User: The target is the mobilization protein from Listeria.

Target sequence: MKQQEEAVRRRIEKQRELEEVEREFRQLKRQQDDLLSRIGNAWRGNHSENRLGAIALDLAQEQRMTQKKLYNLDDQLQAEHKQAKADVEQAKEAKSDATH

Starting minibinder: SLLKMLRKIKDDHNDDIPIVKAEGGPNAKITMEMLAQLAYLVGVWGVKLVRRLLRMMREQGMDVSSDEEDD

This is the structural model for those sequences.
């Protein structure tokens, strides 16, 4: 019982940590996209504009890969949280059956 | 990867200061400052965030070995 309840508590803490990382990622992505747009406006018509396009493509790819990892981790943590809660309920049922 | 590309562009612009002056005036200086800020966001905050995320994924038993090489 205590081990199962601690496992639930640990999953809640991990979900909170993931929420912090997701928030930081959204803030970082917004700042990167804003800077890239402002650089693009400043470089419009210059010969350096082609280098900005390559930077934008690479940055967008890194952002997409990070977002995919965040989704995959969120899915994993949700599944493990459900299992930890089910383990608590199974332990409660086993204890009740043993007393009868 | 992206950090190396941003570093190279920053170094190229420093070496080509006369060309930047000819093209840009105030816009060229602002652009170099914004590139430095972008390099900082990618190289410091982006790396820290990704390393934290990869650590969390390893703690869950997820495979992250293909991603450990990046800066």
């Amino acid at each position: 019982m205590k081990q199962q309840e601690e496992a639930v508590r640990r999953r809640i803490e991990k979900q909170r940590e993931l929420e912090e990382v997701e928030r930081e990622f959204r803030q970082l992505k917004r700042q990167q996209d804003d800077l890239l747009s402002r650089i693009g406006n400043a470089w419009r018509g210059n010969h350096s504009e082609n280098r900005l396009g390559a930077i934008a493509l690479d940055l967008a790819q890194e952002q997409r890969m990070t977002q995919k990892k965040l989704y995959n981790l969120d899915d994993q943590l949700q599944a493990e949280h459900k299992q930890a809660k089910a383990d608590v309920e199974q332990a409660k049922e086993a204890k009740s059956d043993a007393t009868h | 990867s992206l950090l190396k590309m941003l570093r190279k562009i920053k170094d190229d612009h420093n070496d080509d200061i006369p060309i930047v002056k000819a093209e840009g005036g105030p816009n060229a200086k602002i652009t170099m400052e914004m590139l430095a800020q972008l390099a900082y966001l990618v190289g410091v905050w982006g790396v820290k965030l990704v390393r934290r995320l990869l650590r969390m994924m390893r703690e869950q038993g997820m495979d992250v070995s293909s991603d450990e090489e990046d800066d």

All structures and binding changes here are computed predictions, not experimental observations. What does the binder mutation V42M do?

Model: V42M comes out behind the starting design in the prediction. The binder's Val42 only grazes the target's Gln32 and Leu59, whereas methionine rests against Leu59, and binder Trp45 gains contact with target Leu28. These added contacts do not explain the setback.

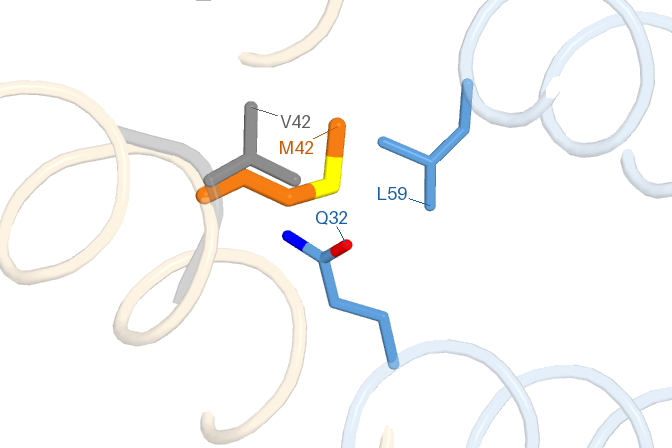
V42M beside target Gln32 and Leu59, with the old side chain gray, the new one orange and target residues blue. Throughout, dashed lines are the polar contacts of just the one model drawn; the text goes by what most predictions agree on, which may be fewer bonds.

User: What about M34N?

Model: The predicted effect of M34N is negative. Binder Met34 lies against the target's Leu35, Arg38 and Ile39, and asparagine loses the Arg38 contact. A short, polar amide is probably a poor partner for this largely greasy patch.

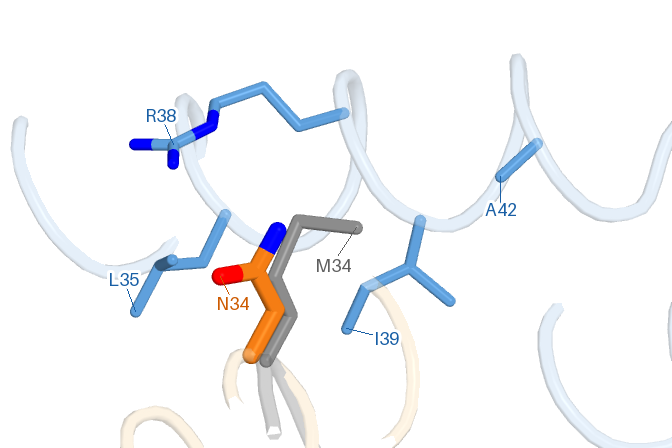
M34N with target Leu35, Arg38, Ile39 and Ala42.

User: How does G46A fare?

Model: G46A comes out level with the start. Gly46, in the binder's second helix, skims target Leu28, and alanine only brushes Leu28 and Gln32. The extra methyl group seems to bury too little surface to matter.

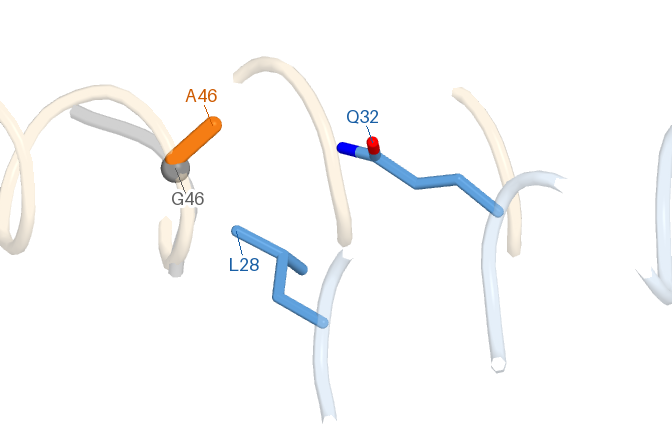
G46A near target Leu28 and Gln32.

User: And E23N, in the first helix?

Model: The predicted effect is neutral. Binder Glu23 leans on target His47 and hydrogen bonds to it, while asparagine finds no lasting partner. That suggests the bond contributes little.

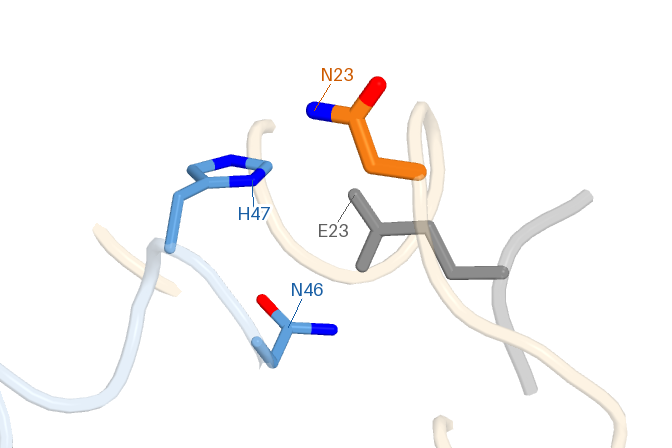
E23N alongside target Asn46 and His47.

User: What happens with L53Q?

Model: L53Q is predicted to destabilize the complex severely. Leu53, in the binder's second helix, nestles against target Lys69 and Leu70. The variant cannot be placed reliably on the target, so its contacts are unknown, but burying a polar amide in place of leucine is plausibly costly.

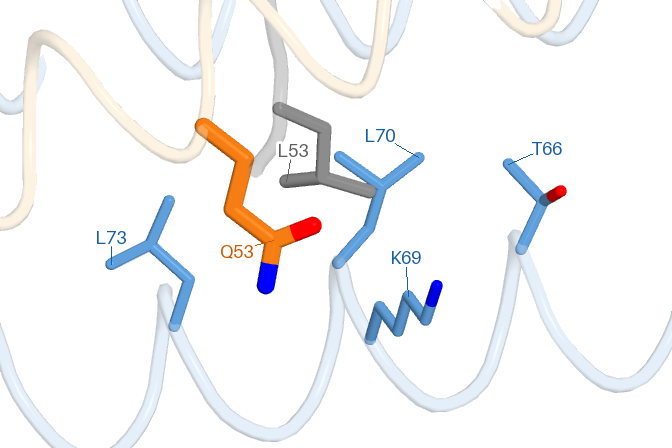
L53Q among target Thr66, Lys69, Leu70 and Leu73.

User: How does M34E compare?

Model: M34E is far inferior to the start by the score. No dependable bound arrangement emerges for it. Although target Arg38 could offer a salt bridge, glutamate would also bring a charge to where methionine meets target Leu35 and Ile39, which likely outweighs any attraction.

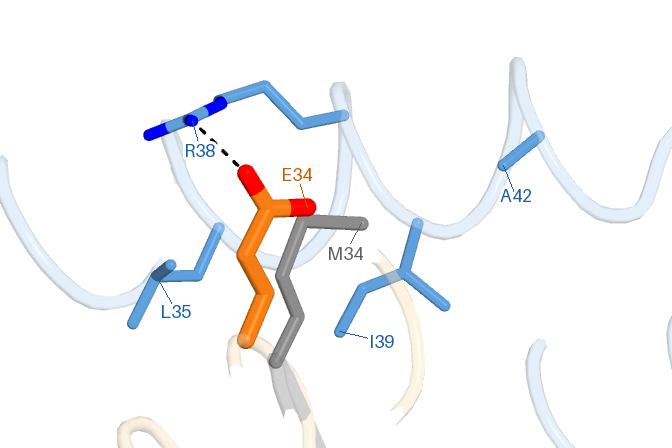
M34E with target Leu35, Arg38, Ile39 and Ala42.

User: What does V42F do?

Model: This variant falls far behind in the prediction. Its placement is uncertain, leaving no contacts to compare with valine's light touch on target Gln32 and Leu59. Together with methionine's result, it suggests that large hydrophobic side chains fit poorly here, especially a rigid ring.

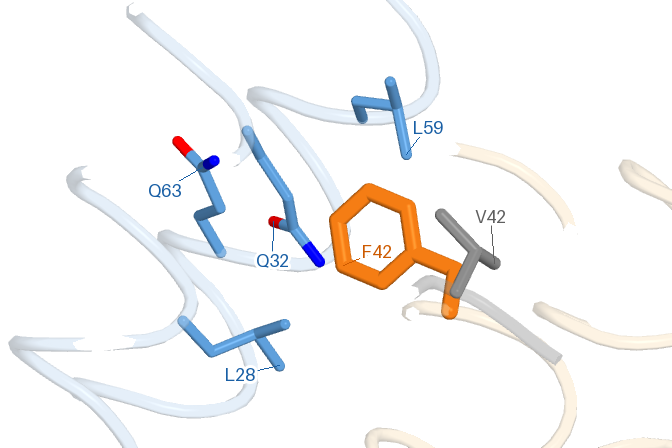
V42F amid target Leu28, Gln32, Leu59 and Gln63.

User: And M34L?

Model: M34L comes out far ahead in the prediction and replaces the start as the running best. Leucine keeps methionine's contacts with target Arg38 and Ile39 but drops Leu35. In the binder's first helix, Leu2 gains target Met65 and Lys69, Met5 gains target Gln61, and Ile9 leaves target Ile55.

Leucine is nonpolar, unlike asparagine and glutamate, and less flexible than methionine. It may therefore suit the patch while letting both helices settle differently, though the local contacts alone do not explain so large a gain.

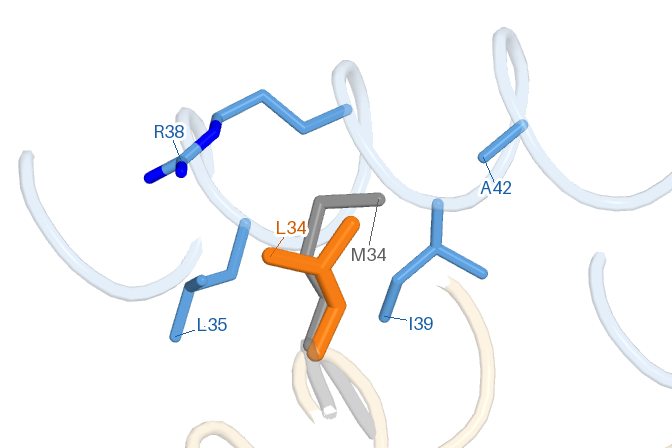
M34L with target Leu35, Arg38, Ile39 and Ala42.

User: What does H13I do on top of that?

Model: H13I is predicted to stabilize the complex further, so the running best now carries M34L and H13I. Both histidine and isoleucine at this first-helix position sit against target Ile55, and a pure hydrocarbon probably matches that partner better. The gain comes even though binder Glu23 loses hydrogen bonds to the backbone of target Asn46 and His47.

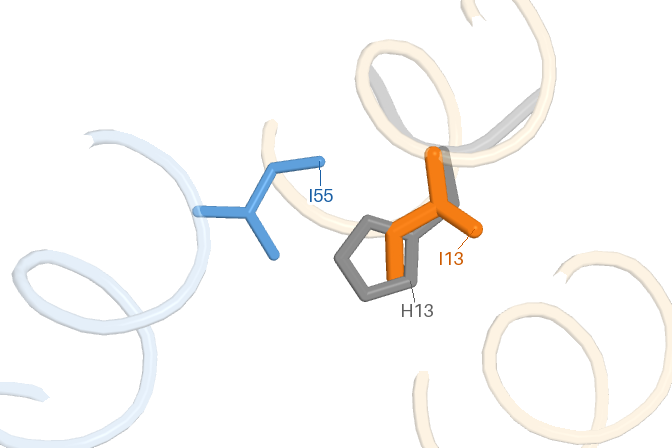
H13I next to target Ile55.

User: How about M57I?

Model: By the score, M57I ties with the running best and is not kept. Either side chain, late in the binder's second helix, contacts target Lys69 and Leu73. Among the shifts elsewhere, binder Gln60 gains a hydrogen bond to target Glu80, while binder Leu53 loses target Lys69. The site appears to accept either nonpolar shape.

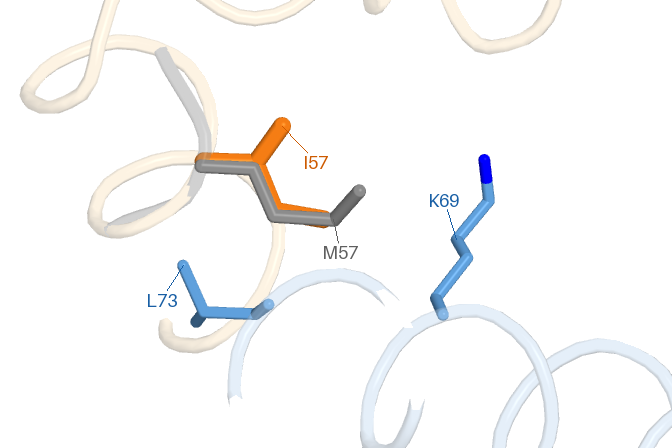
M57I beside target Lys69 and Leu73.

User: What does E23N do in this background?

Model: Its predicted effect is again neutral. Binder Glu23 now hydrogen bonds to target Trp43 and touches Gly45, both in a loop, whereas asparagine holds no steady contact. Binder Ile19 also loses target His47, and binder Val42 gains target Leu59. Glu23 stays, although its contacts look dispensable.

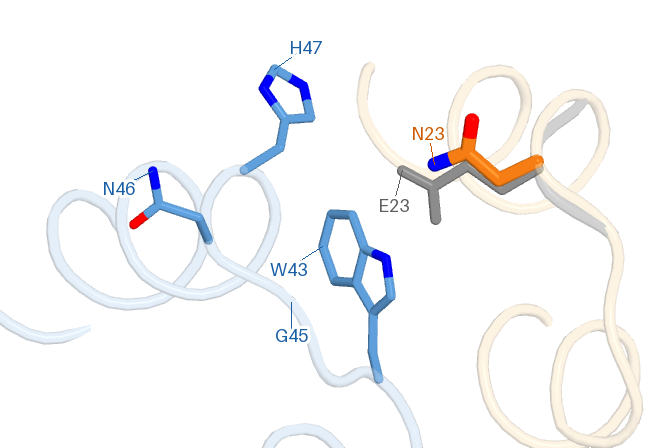
E23N near target Trp43, Gly45, Asn46 and His47.

User: And E23Q?

Model: E23Q comes out even in the prediction, leaving the running best unchanged. Glutamine preserves the hydrogen bond to target Trp43 but gives up Gly45. Since asparagine does about as well, neither that bond nor the negative charge seems important.

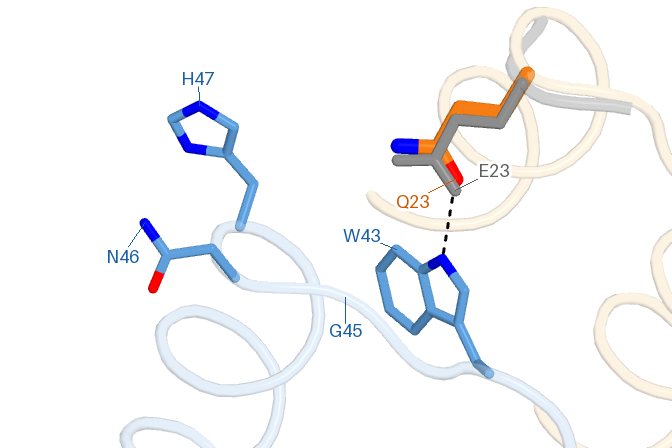
E23Q near target Trp43, Gly45, Asn46 and His47.

User: What is the result for D16V?

Model: D16V is predicted neither to stabilize nor to destabilize the complex, and is not carried forward. Asp16, in the binder's first helix, touches target Trp43 and forms a salt bridge with Arg51. Valine retains only packing against Arg51. New contacts elsewhere, such as binder Asp12 with target Ile55, may offset the lost charge pair.

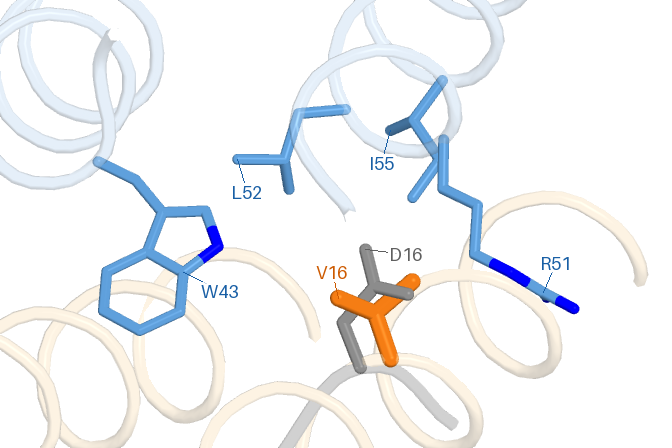
D16V with target Trp43, Arg51, Leu52 and Ile55.

User: How does E59Y fare?

Model: It is equivalent by the score, so Glu59 remains. This glutamate, near the end of the binder's second helix, pairs with target Lys14, while tyrosine makes no persistent contact. Salt bridges at an interface's edge often add little because water competes for the charges, which may apply here.

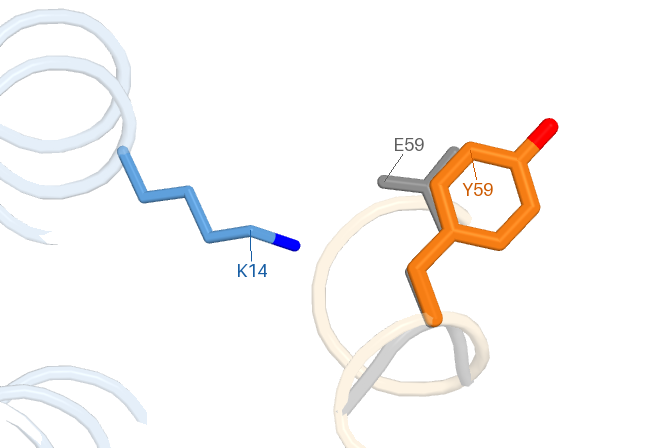
E59Y beside target Lys14.

User: What about V42Q?

Model: V42Q draws level in the prediction and is not adopted. Where valine hardly reaches the target, glutamine hydrogen bonds to its Gln32 and Glu62. Binder Trp45 gains a hydrogen bond to target Glu24, but binder Arg52 loses its salt bridge to that residue, and binder Ile9 and Leu49 lose some packing. These changes may cancel. Glutamine's ability to satisfy polar neighbors could explain why it is tolerated, although methionine and phenylalanine are judged in a different background.

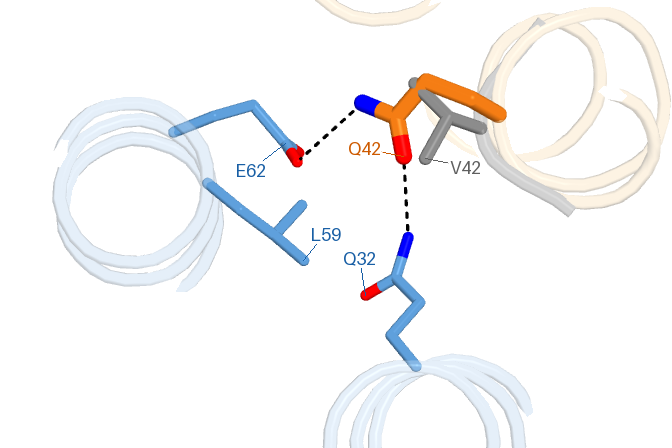
V42Q among target Gln32, Leu59 and Glu62.

User: And L35Y on the binder?

Model: The predicted effect of L35Y is negligible, and the running best stands. The binder's Leu35, in its second helix, contacts target Ile39, and tyrosine reaches target Leu52 as well. Nearby contacts reshuffle, with target Trp43 gaining binder Ala28 but losing binder Asp16. The larger ring seems to trade one set of contacts for another.

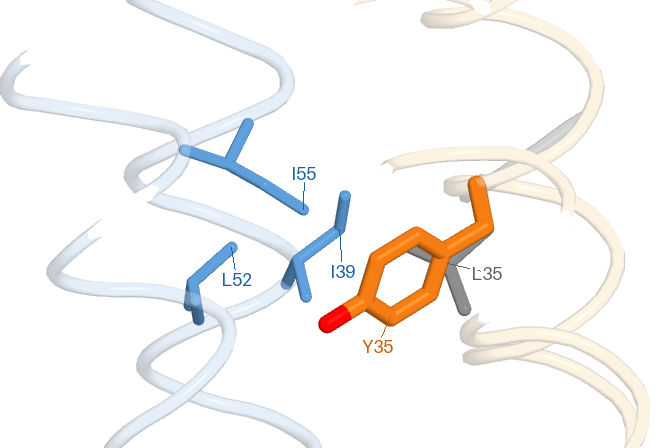
L35Y with target Ile39, Leu52 and Ile55.

User: Which design is best overall?

Model: The variant carrying M34L and H13I, which is far superior to the start by the score and has a confidently predicted interface.

Its sequence: SLLKMLRKIKDDINDDIPIVKAEGGPNAKITMELLAQLAYLVGVWGVKLVRRLLRMMREQGMDVSSDEEDD

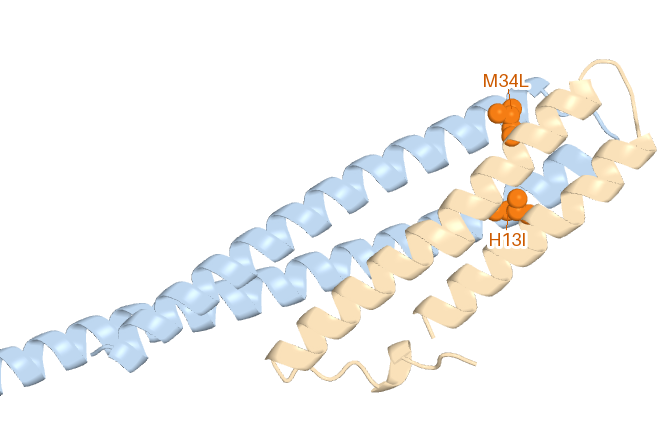
The whole final complex, with the target pale blue, the binder pale orange and the side chains changed by H13I and M34L as orange spheres.

User: What does this target want from a binder?

Model: The predictions favor a long hydrophobic stripe laid along the target's helices. On the binder's second helix, Leu34, Leu35, Leu38 and Leu41 cover the target from Leu28 to Ile39, while Leu49, Leu53, Met56 and Met57 meet the target surface around Val21, Phe25, Lys69, Leu70 and Leu73. On the first helix, Leu2, Met5, Ile9 and Ile13 follow the target from Lys69 back to Ile55.

The clearest preferences are for leucine at binder positions 34 and 53 and isoleucine at 13. Position 57 accepts methionine or isoleucine, 35 accepts leucine or tyrosine, and 42 accepts valine or glutamine. The rest of the stripe is inferred from modelled contacts alone, as are the roles of binder Arg52 against target Glu17, Glu20 and Glu24, and of binder Asp67 against target Lys69.

The predictions disfavor polar or charged residues at binder position 34, glutamine at 53, and bulky hydrophobic residues at 42. They are largely indifferent to the polar contacts at 16, 23 and 59. Overall, they favor well-fitted aliphatic side chains on nonpolar patches over simply adding contacts.